Biochemist: The target is uS9, a protein of the small ribosomal subunit, from Bacteroidota. Its sequence is: METIINAVGRRKAAVARVYLFKAVSSTPSILINGRNLDQYFPIKELAAKVTDPINTVETGKNYDVKITVNGGGLKGQAEAIRMGISRALVKANADDRKPLKEKKFLTRDAREVERKKFGKRKARRSTQFSKR

The starting binder is this antibody Fv: VH: QVQLVQSGAEVKKPGASVKVSCKASGYIASSDAINWVRQAPGQGLEWMGDILFGNGITQYDKKFQGRVTMTRDTSISTAYMELSRLRSDDTAVYYCARDHYGLSFFNSMDVWGQGTTVTVSS VL: DIQMTQSPSFLSASVGDRVTITCRASQGIYFAVAWYQQKPEKAPKRLIYAADTLESGVPSRFSGSGSGTEFTLTISSLQPEDFATYYCQQDFTAPYTFGQGTKLEIK

This is the structural model for those sequences.
């Protein structure tokens, strides 16, 4: 059974669900709500937010990336996707955490807390989705 | 639950255009896609294109590029497909179908309209 | 474009039979396959998505399997209402191509 790495990213009202698949070709794909990157984000600055985490780590090129995003405006969606991809890459390869954290791509104050605080802990986690 | 209701049958001459409507009777999320699929008499299903309901971003099969336009009006929950410069081999049943990304990752077309028959004859 | 090749194109079977329809993708598409049933003069109805996930309300005699390039729809015990045309579809990347269909007829 093939395990599929997935994670969620959030920014304002935008929610991005990111799935990583082992690339099947030398030219890995990025799909957002069924569109190619340039179709979904024709503005270069927003498209760059999607590719930034992939280009930050050596393992990023090993994956085809499929994303569903909902809510918010296009900028918020691009940032939610960046966070989701970064979280998925860390889930797939823990050594990727440091370079992604240094770029501040992982988690922000999107009302999701990853740290313990005064016995009050609330964390939102990505669900790992498994397929045969 | 969502139902898709399409406009009625059309008879057209070659060279004309047809515009088929697809009205949703329930919630359509901004991330949902409305697909258009046709089926010529006795033939299989042929994907034509889709439109993201919230922002109107489209993609078309290259076979229809330049002849098809997909639009939507979010205020009345309606999608449209217009096919221009009709030919006799455009005679088919045209379906709209929802691709709902919000509940699962790899959505296919979970809700279909009843179909609209378009007959192109000289 | 990703081609989806179904086999067989026609299948004649009796009530109670176990039938298997296969679909092959021209490239790897993971589990991004759906199966549809279409009866004459009706819209297609989704039976299975994500290769093996049964749609709510679809009888448990229907099942799907496969990943990568090879996919299978199985009906474990054929019923009279199952005589229809069946289509696979890849939903990995546009254009979201269909197989040519398998017409299942009563023997």
């Amino acid at each position: 059974m093939e395990t599929i790495i997935n994670a969620v990213g959030r920014r304002k009202a935008a929610v991005a669900r990111v799935y990583l698949f082992k690339a099947v070709s030398s030219t890995p794909s990025i799909l957002i709500n069924g569109r190619n990157l340039d179709q979904y984000f024709p503005i270069k600055e927003l498209a760059a937010k999607v590719t930034d985490p992939i280009n930050t780590v050596e393992t990023g090129k090993n994956y085809d990336v499929k994303i569903t995003v909902n809510g918010g405006g296009l900028k918020g969606q691009a940032e939610a996707i960046r966070m989701g991809i970064s979280r998925a890459l860390v889930k797939a390869n823990a050594d990727d955490r440091k370079p992604l954290k240094e770029k501040k791509f992982l988690t922000r104050d999107a009302r999701e807390v990853e740290r313990k605080k005064f016995g009050k802990r609330k964390a939102r986690r990505s669900t790992q989705f498994s397929k045969r | 639950q969502v139902q898709l209701v399409q406009s009625g049958a059309e008879v057209k001459k070659p060279g004309a255009s047809v515009k088929v409507s697809c009205k949703a009777s329930g919630y359509i999320a901004s991330s949902d896609a409305i697909n258009w699929v046709r089926q010529a008499p006795g033939q299989g299903l042929e994907w034509m294109g889709d439109i993201l309901f919230g922002n109107g971003i489209t993609q078309y099969d290259k076979k229809f590029q330049g002849r098809v336009t997909m639009t939507r009006d979010t205020s009345i929950s309606t999608a449209y497909m217009e096919l221009s410069r009709l030919r006799s081999d455009d005679t088919a049943v045209y379906y709209c179908a929802r691709d709902h990304y919000g509940l699962s990752f790899f959505n296919s077309m979970d809700v279909w309209g009843q179909g609209t028959t378009v007959t192109v004859s000289s | 474009d990703i081609q989806m090749t179904q086999s067989p194109s026609f299948l004649s079977a009796s009530v109670g039979d176990r039938v298997t329809i296969t679909c092959r993708a021209s490239q790897g598409i993971y589990f991004a396959v759906a199966w549809y049933q279409q009866k004459p003069e009706k819209a297609p109805k989704r039976l299975i998505y994500a290769a093996d996930t049964l749609e709510s309300g679809v009888p448990s005699r229907f099942s799907g399997s496969g990943s990568g390039t090879e996919f299978t729809l199985t009906i474990s015990s054929l019923q009279p209402e199952d005589f229809a045309t069946y289509y696979c579809q890849q939903d990995f990347t546009a254009p979201y191509t269909f197989g040519q269909g398998t017409k299942l007829e009563i023997k």

Where does it sit?

Structural biologist: Against the strands carrying Tyr19, Phe21, Lys66 and Thr68, the loop from Asn33 to Arg35, and helical Tyr40. Target residues have no prefix, while H: and L: mark the binder's heavy and light chains, each numbered sequentially. All structures and binding effects here are computed and would need confirming by experiment.

Biochemist: My colleague thinks the L:F92W variant binds more poorly than the start. Is that true?

Structural biologist: No, it is predicted to bind more strongly, and becomes the template for further substitutions. In CDR-L3, L:Phe92 offers a backbone hydrogen bond to Lys66. Tryptophan keeps that and also rests against Phe21, Leu31, Asp64 and Lys66, so its larger ring probably buries more surface.

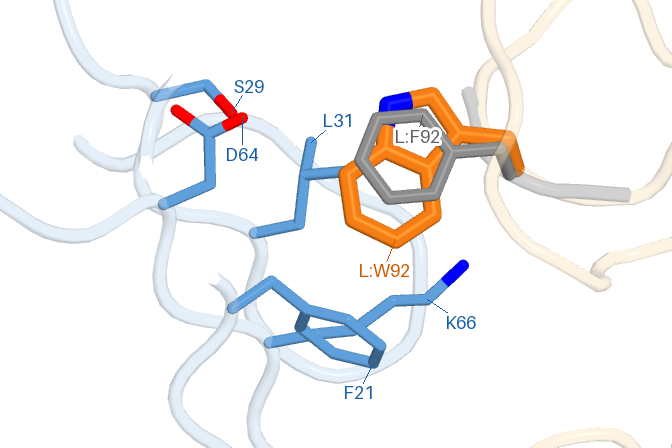
L:F92W near Phe21, Leu31, Asp64 and Lys66, with the old side chain gray, the new one orange and target residues blue. In every panel, a dashed line is a polar contact in that particular model; the description keeps to bonds found in a majority of the models.

Biochemist: Hypothetically, would H:L103D, H:F105P and L:D91L make binding worse or better?

Structural biologist: Far better, by prediction, and all three join the template. In CDR-H3, proline lies against Tyr19 and Phe21 as phenylalanine does, and neither residue at H:103 holds a steady contact. L:91 only grazes Lys66 either way, and L:Trp92 loses its backbone hydrogen bond. These contacts don't explain the gain. Proline may stiffen the loop, but the credit cannot be divided here.

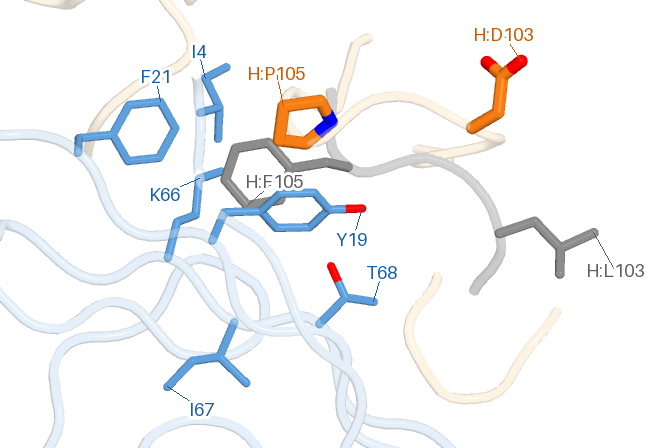
H:F105P and H:L103D, shown with Tyr19, Phe21 and Lys66.

Biochemist: In the model, do H:Y101A and H:S104L tighten or loosen the complex?

Structural biologist: Neither appreciably, so the template stays. Alanine gives up this CDR-H3 tyrosine's hydrogen bond to the Gly34 backbone and most of its contact with Thr68, while H:104 still just brushes Tyr19. Lys66 gains a bond from the H:Pro105 backbone but loses its packing with L:Trp92. Gains may offset losses.

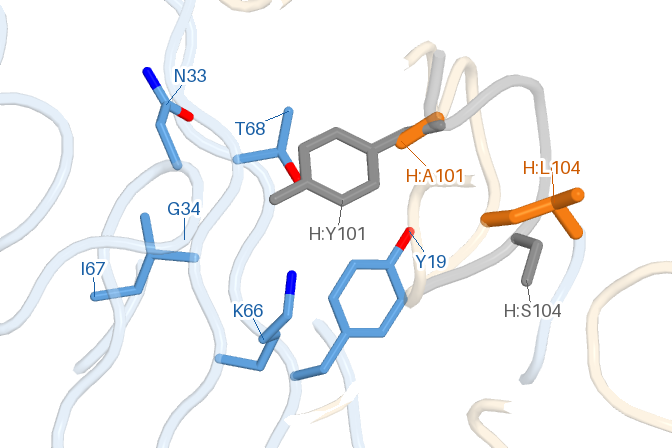
H:Y101A and H:S104L, shown with Tyr19, Gly34 and Thr68.

Biochemist: Do H:S31H, H:I57A and H:S104M disrupt association?

Structural biologist: Yes, predicted association is much weaker, and they are dropped. In CDR-H2, alanine keeps the backbone bond of H:Ile57 to Arg35 but no longer reaches Tyr40. H:31 and H:104 remain marginal, though H:Ser30 loses hydrogen bonds to Asn70 and Gly71. Lost nonpolar contact and a disturbed CDR-H1 could both contribute.

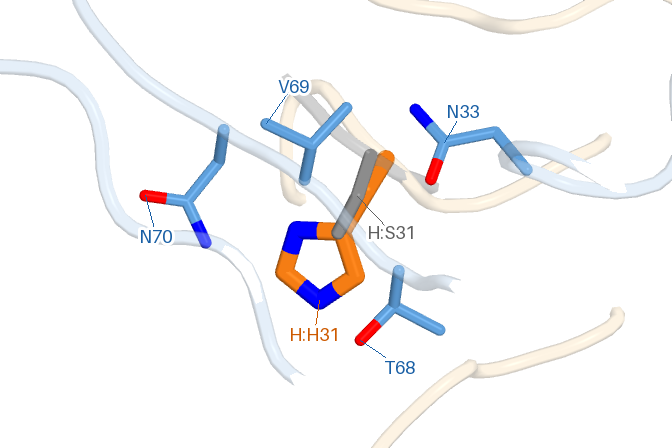
H:S31H beside Asn33, Thr68, Val69 and Asn70.

Biochemist: My colleague expects poorer binding from H:D50P with H:Y101Q. What is your opinion?

Structural biologist: The prediction agrees, by a wide margin, so the template stands. There, H:Asp50 in CDR-H2 forms a salt bridge with Arg35, and H:Tyr101 engages Gly34 and Thr68. The variant cannot be placed reliably, leaving its contacts unknown. Proline cannot pair with arginine and may distort the backbone, but its effect is not isolated.

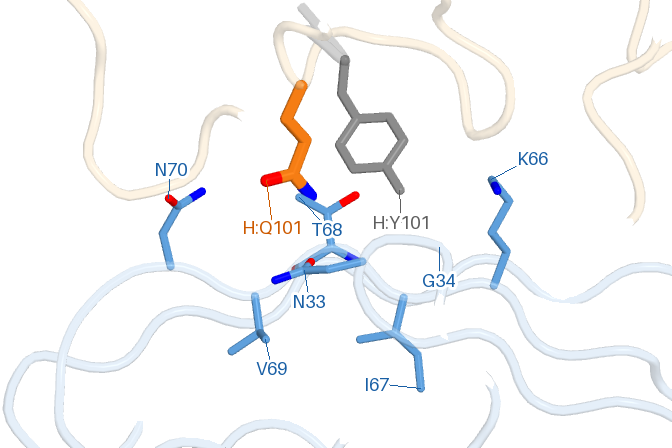
H:Y101Q near Asn33, Gly34 and Thr68, with the variant laid onto the template's pose.

Biochemist: Would H:S31N with L:F31E make this a worse binder or a better one?

Structural biologist: A better one in the model, and both enter the template. In CDR-H1, the longer asparagine settles against Asn70, which serine only skims. In CDR-L1, glutamate trades phenylalanine's contact with Ile4 for a faint one with Glu2. Lys66 gains hydrogen bonds from H:Asn107 and the H:Pro105 backbone while losing contact with H:Phe106, and H:Ser30 lets go of Gly71. Either substitution could be responsible.

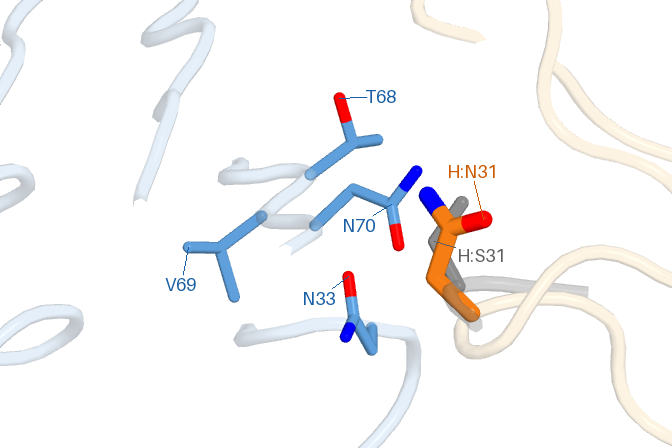
H:S31N beside Asn33, Val69 and Asn70.

Biochemist: Does H:P105Y tighten or loosen the modelled complex?

Structural biologist: It loosens it, so proline stays. Tyrosine still covers Tyr19 and Phe21 and adds Ile4, and H:Asn31 gains a bond to the Val69 backbone. However, the bonds from H:105 and H:Asn107 to Lys66 both disappear. Loop shape seems to matter more here than extra ring surface.

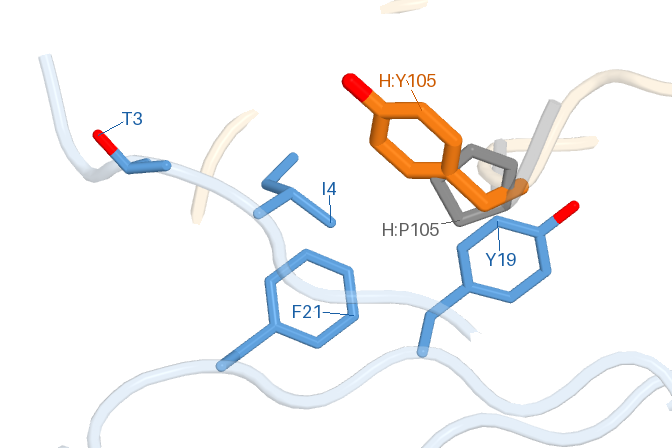
H:P105Y beside Ile4, Tyr19 and Phe21.

Biochemist: Do H:T58A, L:L91N and L:T93S disrupt association?

Structural biologist: No, computed association is about the same, and the template is retained. H:58 and L:93 hardly meet the target before or after. L:Asn91 and L:Trp92 gain backbone bonds to Lys66, while H:Asn107 loses its bond there and L:Tyr96 loses one to Gly34. It looks like an even exchange.

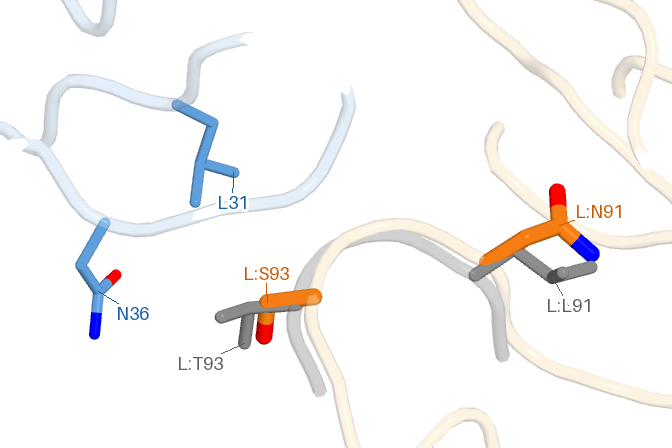
L:T93S and L:L91N, shown with Leu31 and Asn36.

Biochemist: Is my colleague right that H:P105G binds more poorly than the template?

Structural biologist: Yes, as predicted here, so it is set aside. Glycine loses proline's packing against Tyr19 and Phe21 and its backbone bond to Lys66. With tyrosine also unfavorable, I infer that this position suits a compact ring that restrains the backbone.

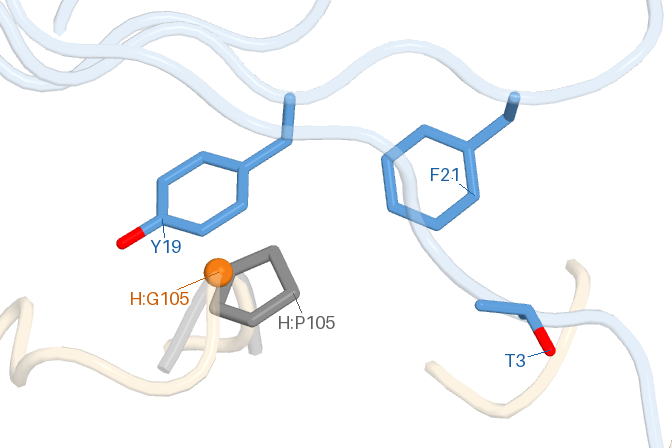
H:P105G beside Thr3, Tyr19 and Phe21.

Biochemist: Suppose we combine H:F106S, L:L91Y and L:W92V. Worse or better?

Structural biologist: Predicted binding is far worse, and none is kept. Phe21 loses the rings of both H:Phe106 and L:Trp92, valine scarcely reaches Leu31 and Lys66, and L:Tyr91 finds no lasting contact. Hydrogen bonds to Lys22, Tyr40 and Lys66 vanish, though one to Gln39 appears. Uncovering Phe21 is a plausible cause.

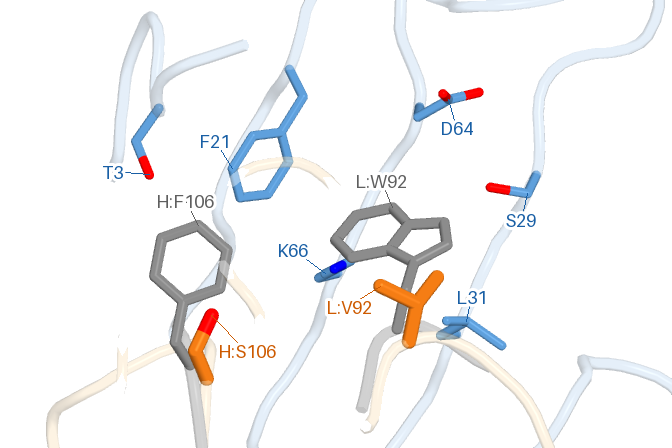
L:W92V and H:F106S, shown with Phe21, Leu31, Asp64 and Lys66.

Biochemist: In the model, is the complex tighter or looser with L:E31K?

Structural biologist: Neither, and glutamate stays. Both side chains only graze Glu2, although H:Asn55 loses its bond to Tyr40 in the variant. That reversing the charge matters so little suggests a position largely exposed to water.

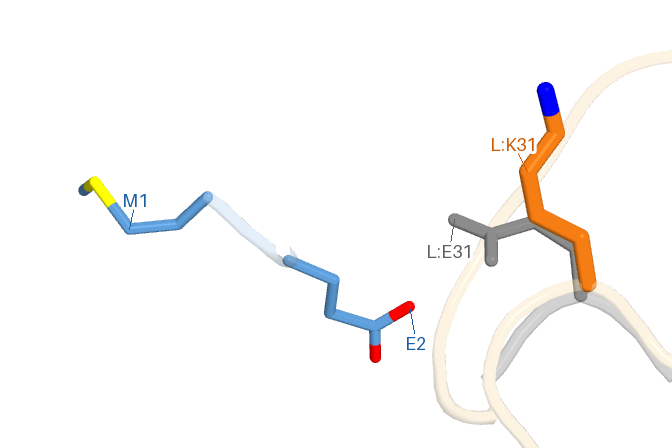
L:E31K beside Met1 and Glu2.

Biochemist: Does H:A33Y with H:Y101L disrupt association?

Structural biologist: Yes, severely in the prediction, so the template holds. In CDR-H1, H:Ala33 just brushes Arg35, whereas tyrosine presses against Asn33 and Arg35 and bonds to the Asn33 and Gly34 backbones. H:Leu101 keeps its packing but loses those same backbone bonds. H:Leu52 comes off Arg35, and bonds to Tyr40 and Lys66 go too. Since alanine at H:101 is tolerated in another pairing, crowding by H:Tyr33 is my unproven suspicion.

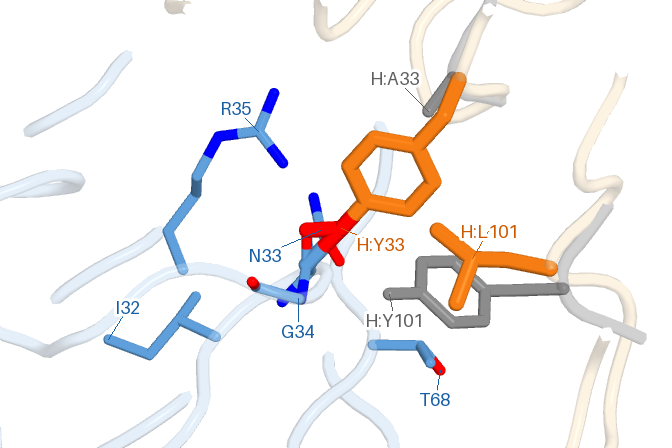
H:Y101L and H:A33Y, shown with Asn33, Gly34, Arg35 and Thr68.

Biochemist: My colleague suspects H:T58A alone weakens binding. Does it?

Structural biologist: No, predicted binding is comparable, and threonine stays. Either residue at this CDR-H2 position makes only glancing contact with Arg35, so the side chain probably contributes little. A new contact between L:Glu31 and Met1 brings no evident benefit.

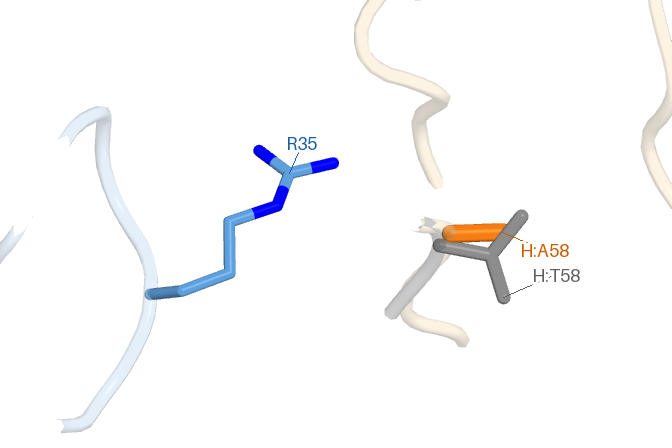
H:T58A beside Arg35.

Biochemist: Would H:T58D with L:W92F help or hurt?

Structural biologist: They hurt predicted binding and are not kept. H:58 remains at the fringe of Arg35. Phenylalanine only skims the patch tryptophan covers and misses Phe21, while hydrogen bonds to Tyr40 and Lys66 are lost. That fits tryptophan's earlier advantage, though aspartate may share the blame.

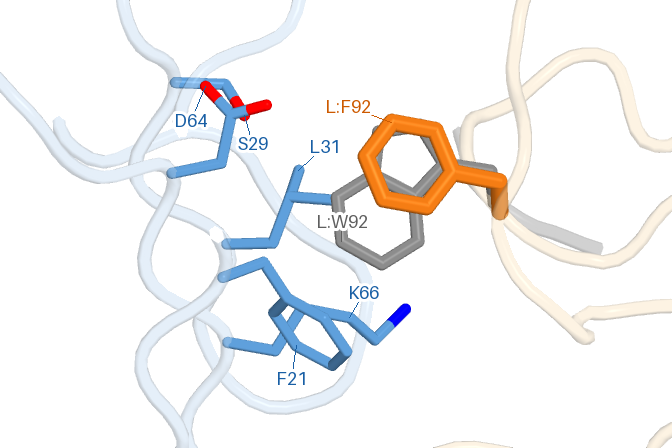
L:W92F beside Phe21, Leu31, Asp64 and Lys66.

Biochemist: Do H:L52Q, H:P105Y and L:E31Y tighten or loosen the computed complex?

Structural biologist: They loosen it greatly and are dropped. In CDR-H2, H:Leu52 spans Asn33, Arg35 and Tyr40, but polar glutamine retains only Asn33. H:Tyr105 leaves Tyr19 and Phe21 to lean on Lys66 without the backbone bond, and L:Tyr31 picks up Met1. H:Asn55, H:Gln59 and H:Asn107 also lose contacts. Tyrosine at H:105 is unfavorable alone, and losing the leucine probably compounds that.

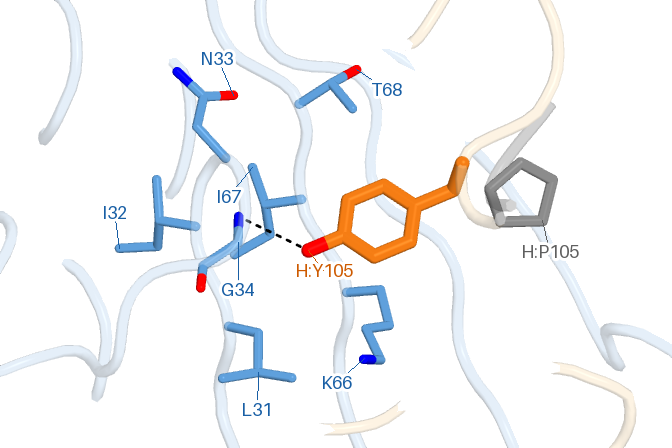
H:P105Y, shown with Leu31, Asn33, Lys66 and Thr68.

Biochemist: Which design comes out best overall?

Structural biologist: The one carrying H:S31N, H:L103D, H:F105P, L:F31E, L:D91L and L:F92W. It is predicted to bind far better than the start, with a confidently modelled interface. Its sequence is: VH: QVQLVQSGAEVKKPGASVKVSCKASGYIASNDAINWVRQAPGQGLEWMGDILFGNGITQYDKKFQGRVTMTRDTSISTAYMELSRLRSDDTAVYYCARDHYGDSPFNSMDVWGQGTTVTVSS VL: DIQMTQSPSFLSASVGDRVTITCRASQGIYEAVAWYQQKPEKAPKRLIYAADTLESGVPSRFSGSGSGTEFTLTISSLQPEDFATYYCQQLWTAPYTFGQGTKLEIK

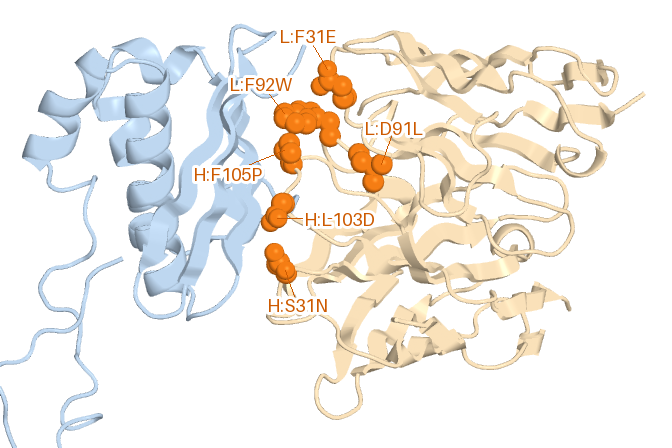
The whole final complex, with the target pale blue, the binder pale orange and side chains that differ from the start as orange spheres.

Biochemist: So what does this target want from a binder?

Structural biologist: The predictions favor aromatic cover around Phe21, from L:Trp92, H:Phe106 and L:Tyr30, with the clearest evidence for tryptophan. They favor compact, rigid H:Pro105 against Tyr19 and Phe21, with its backbone and H:Asn107 bonding to Lys66. Around Arg35 and Tyr40 they favor acidic H:Asp50, nonpolar H:Leu52 and H:Ile57, and a small residue at H:33, though that evidence comes from combined substitutions. H:Tyr101, H:Gln59 and L:Tyr96 supply hydrogen bonds to the Gly34 backbone.

Alanine at H:58 and either charge at L:31 appear tolerated. The predictions argue against shrinking L:Trp92, putting glycine or tyrosine at H:105, and stripping or crowding the contacts around Arg35 and Tyr40.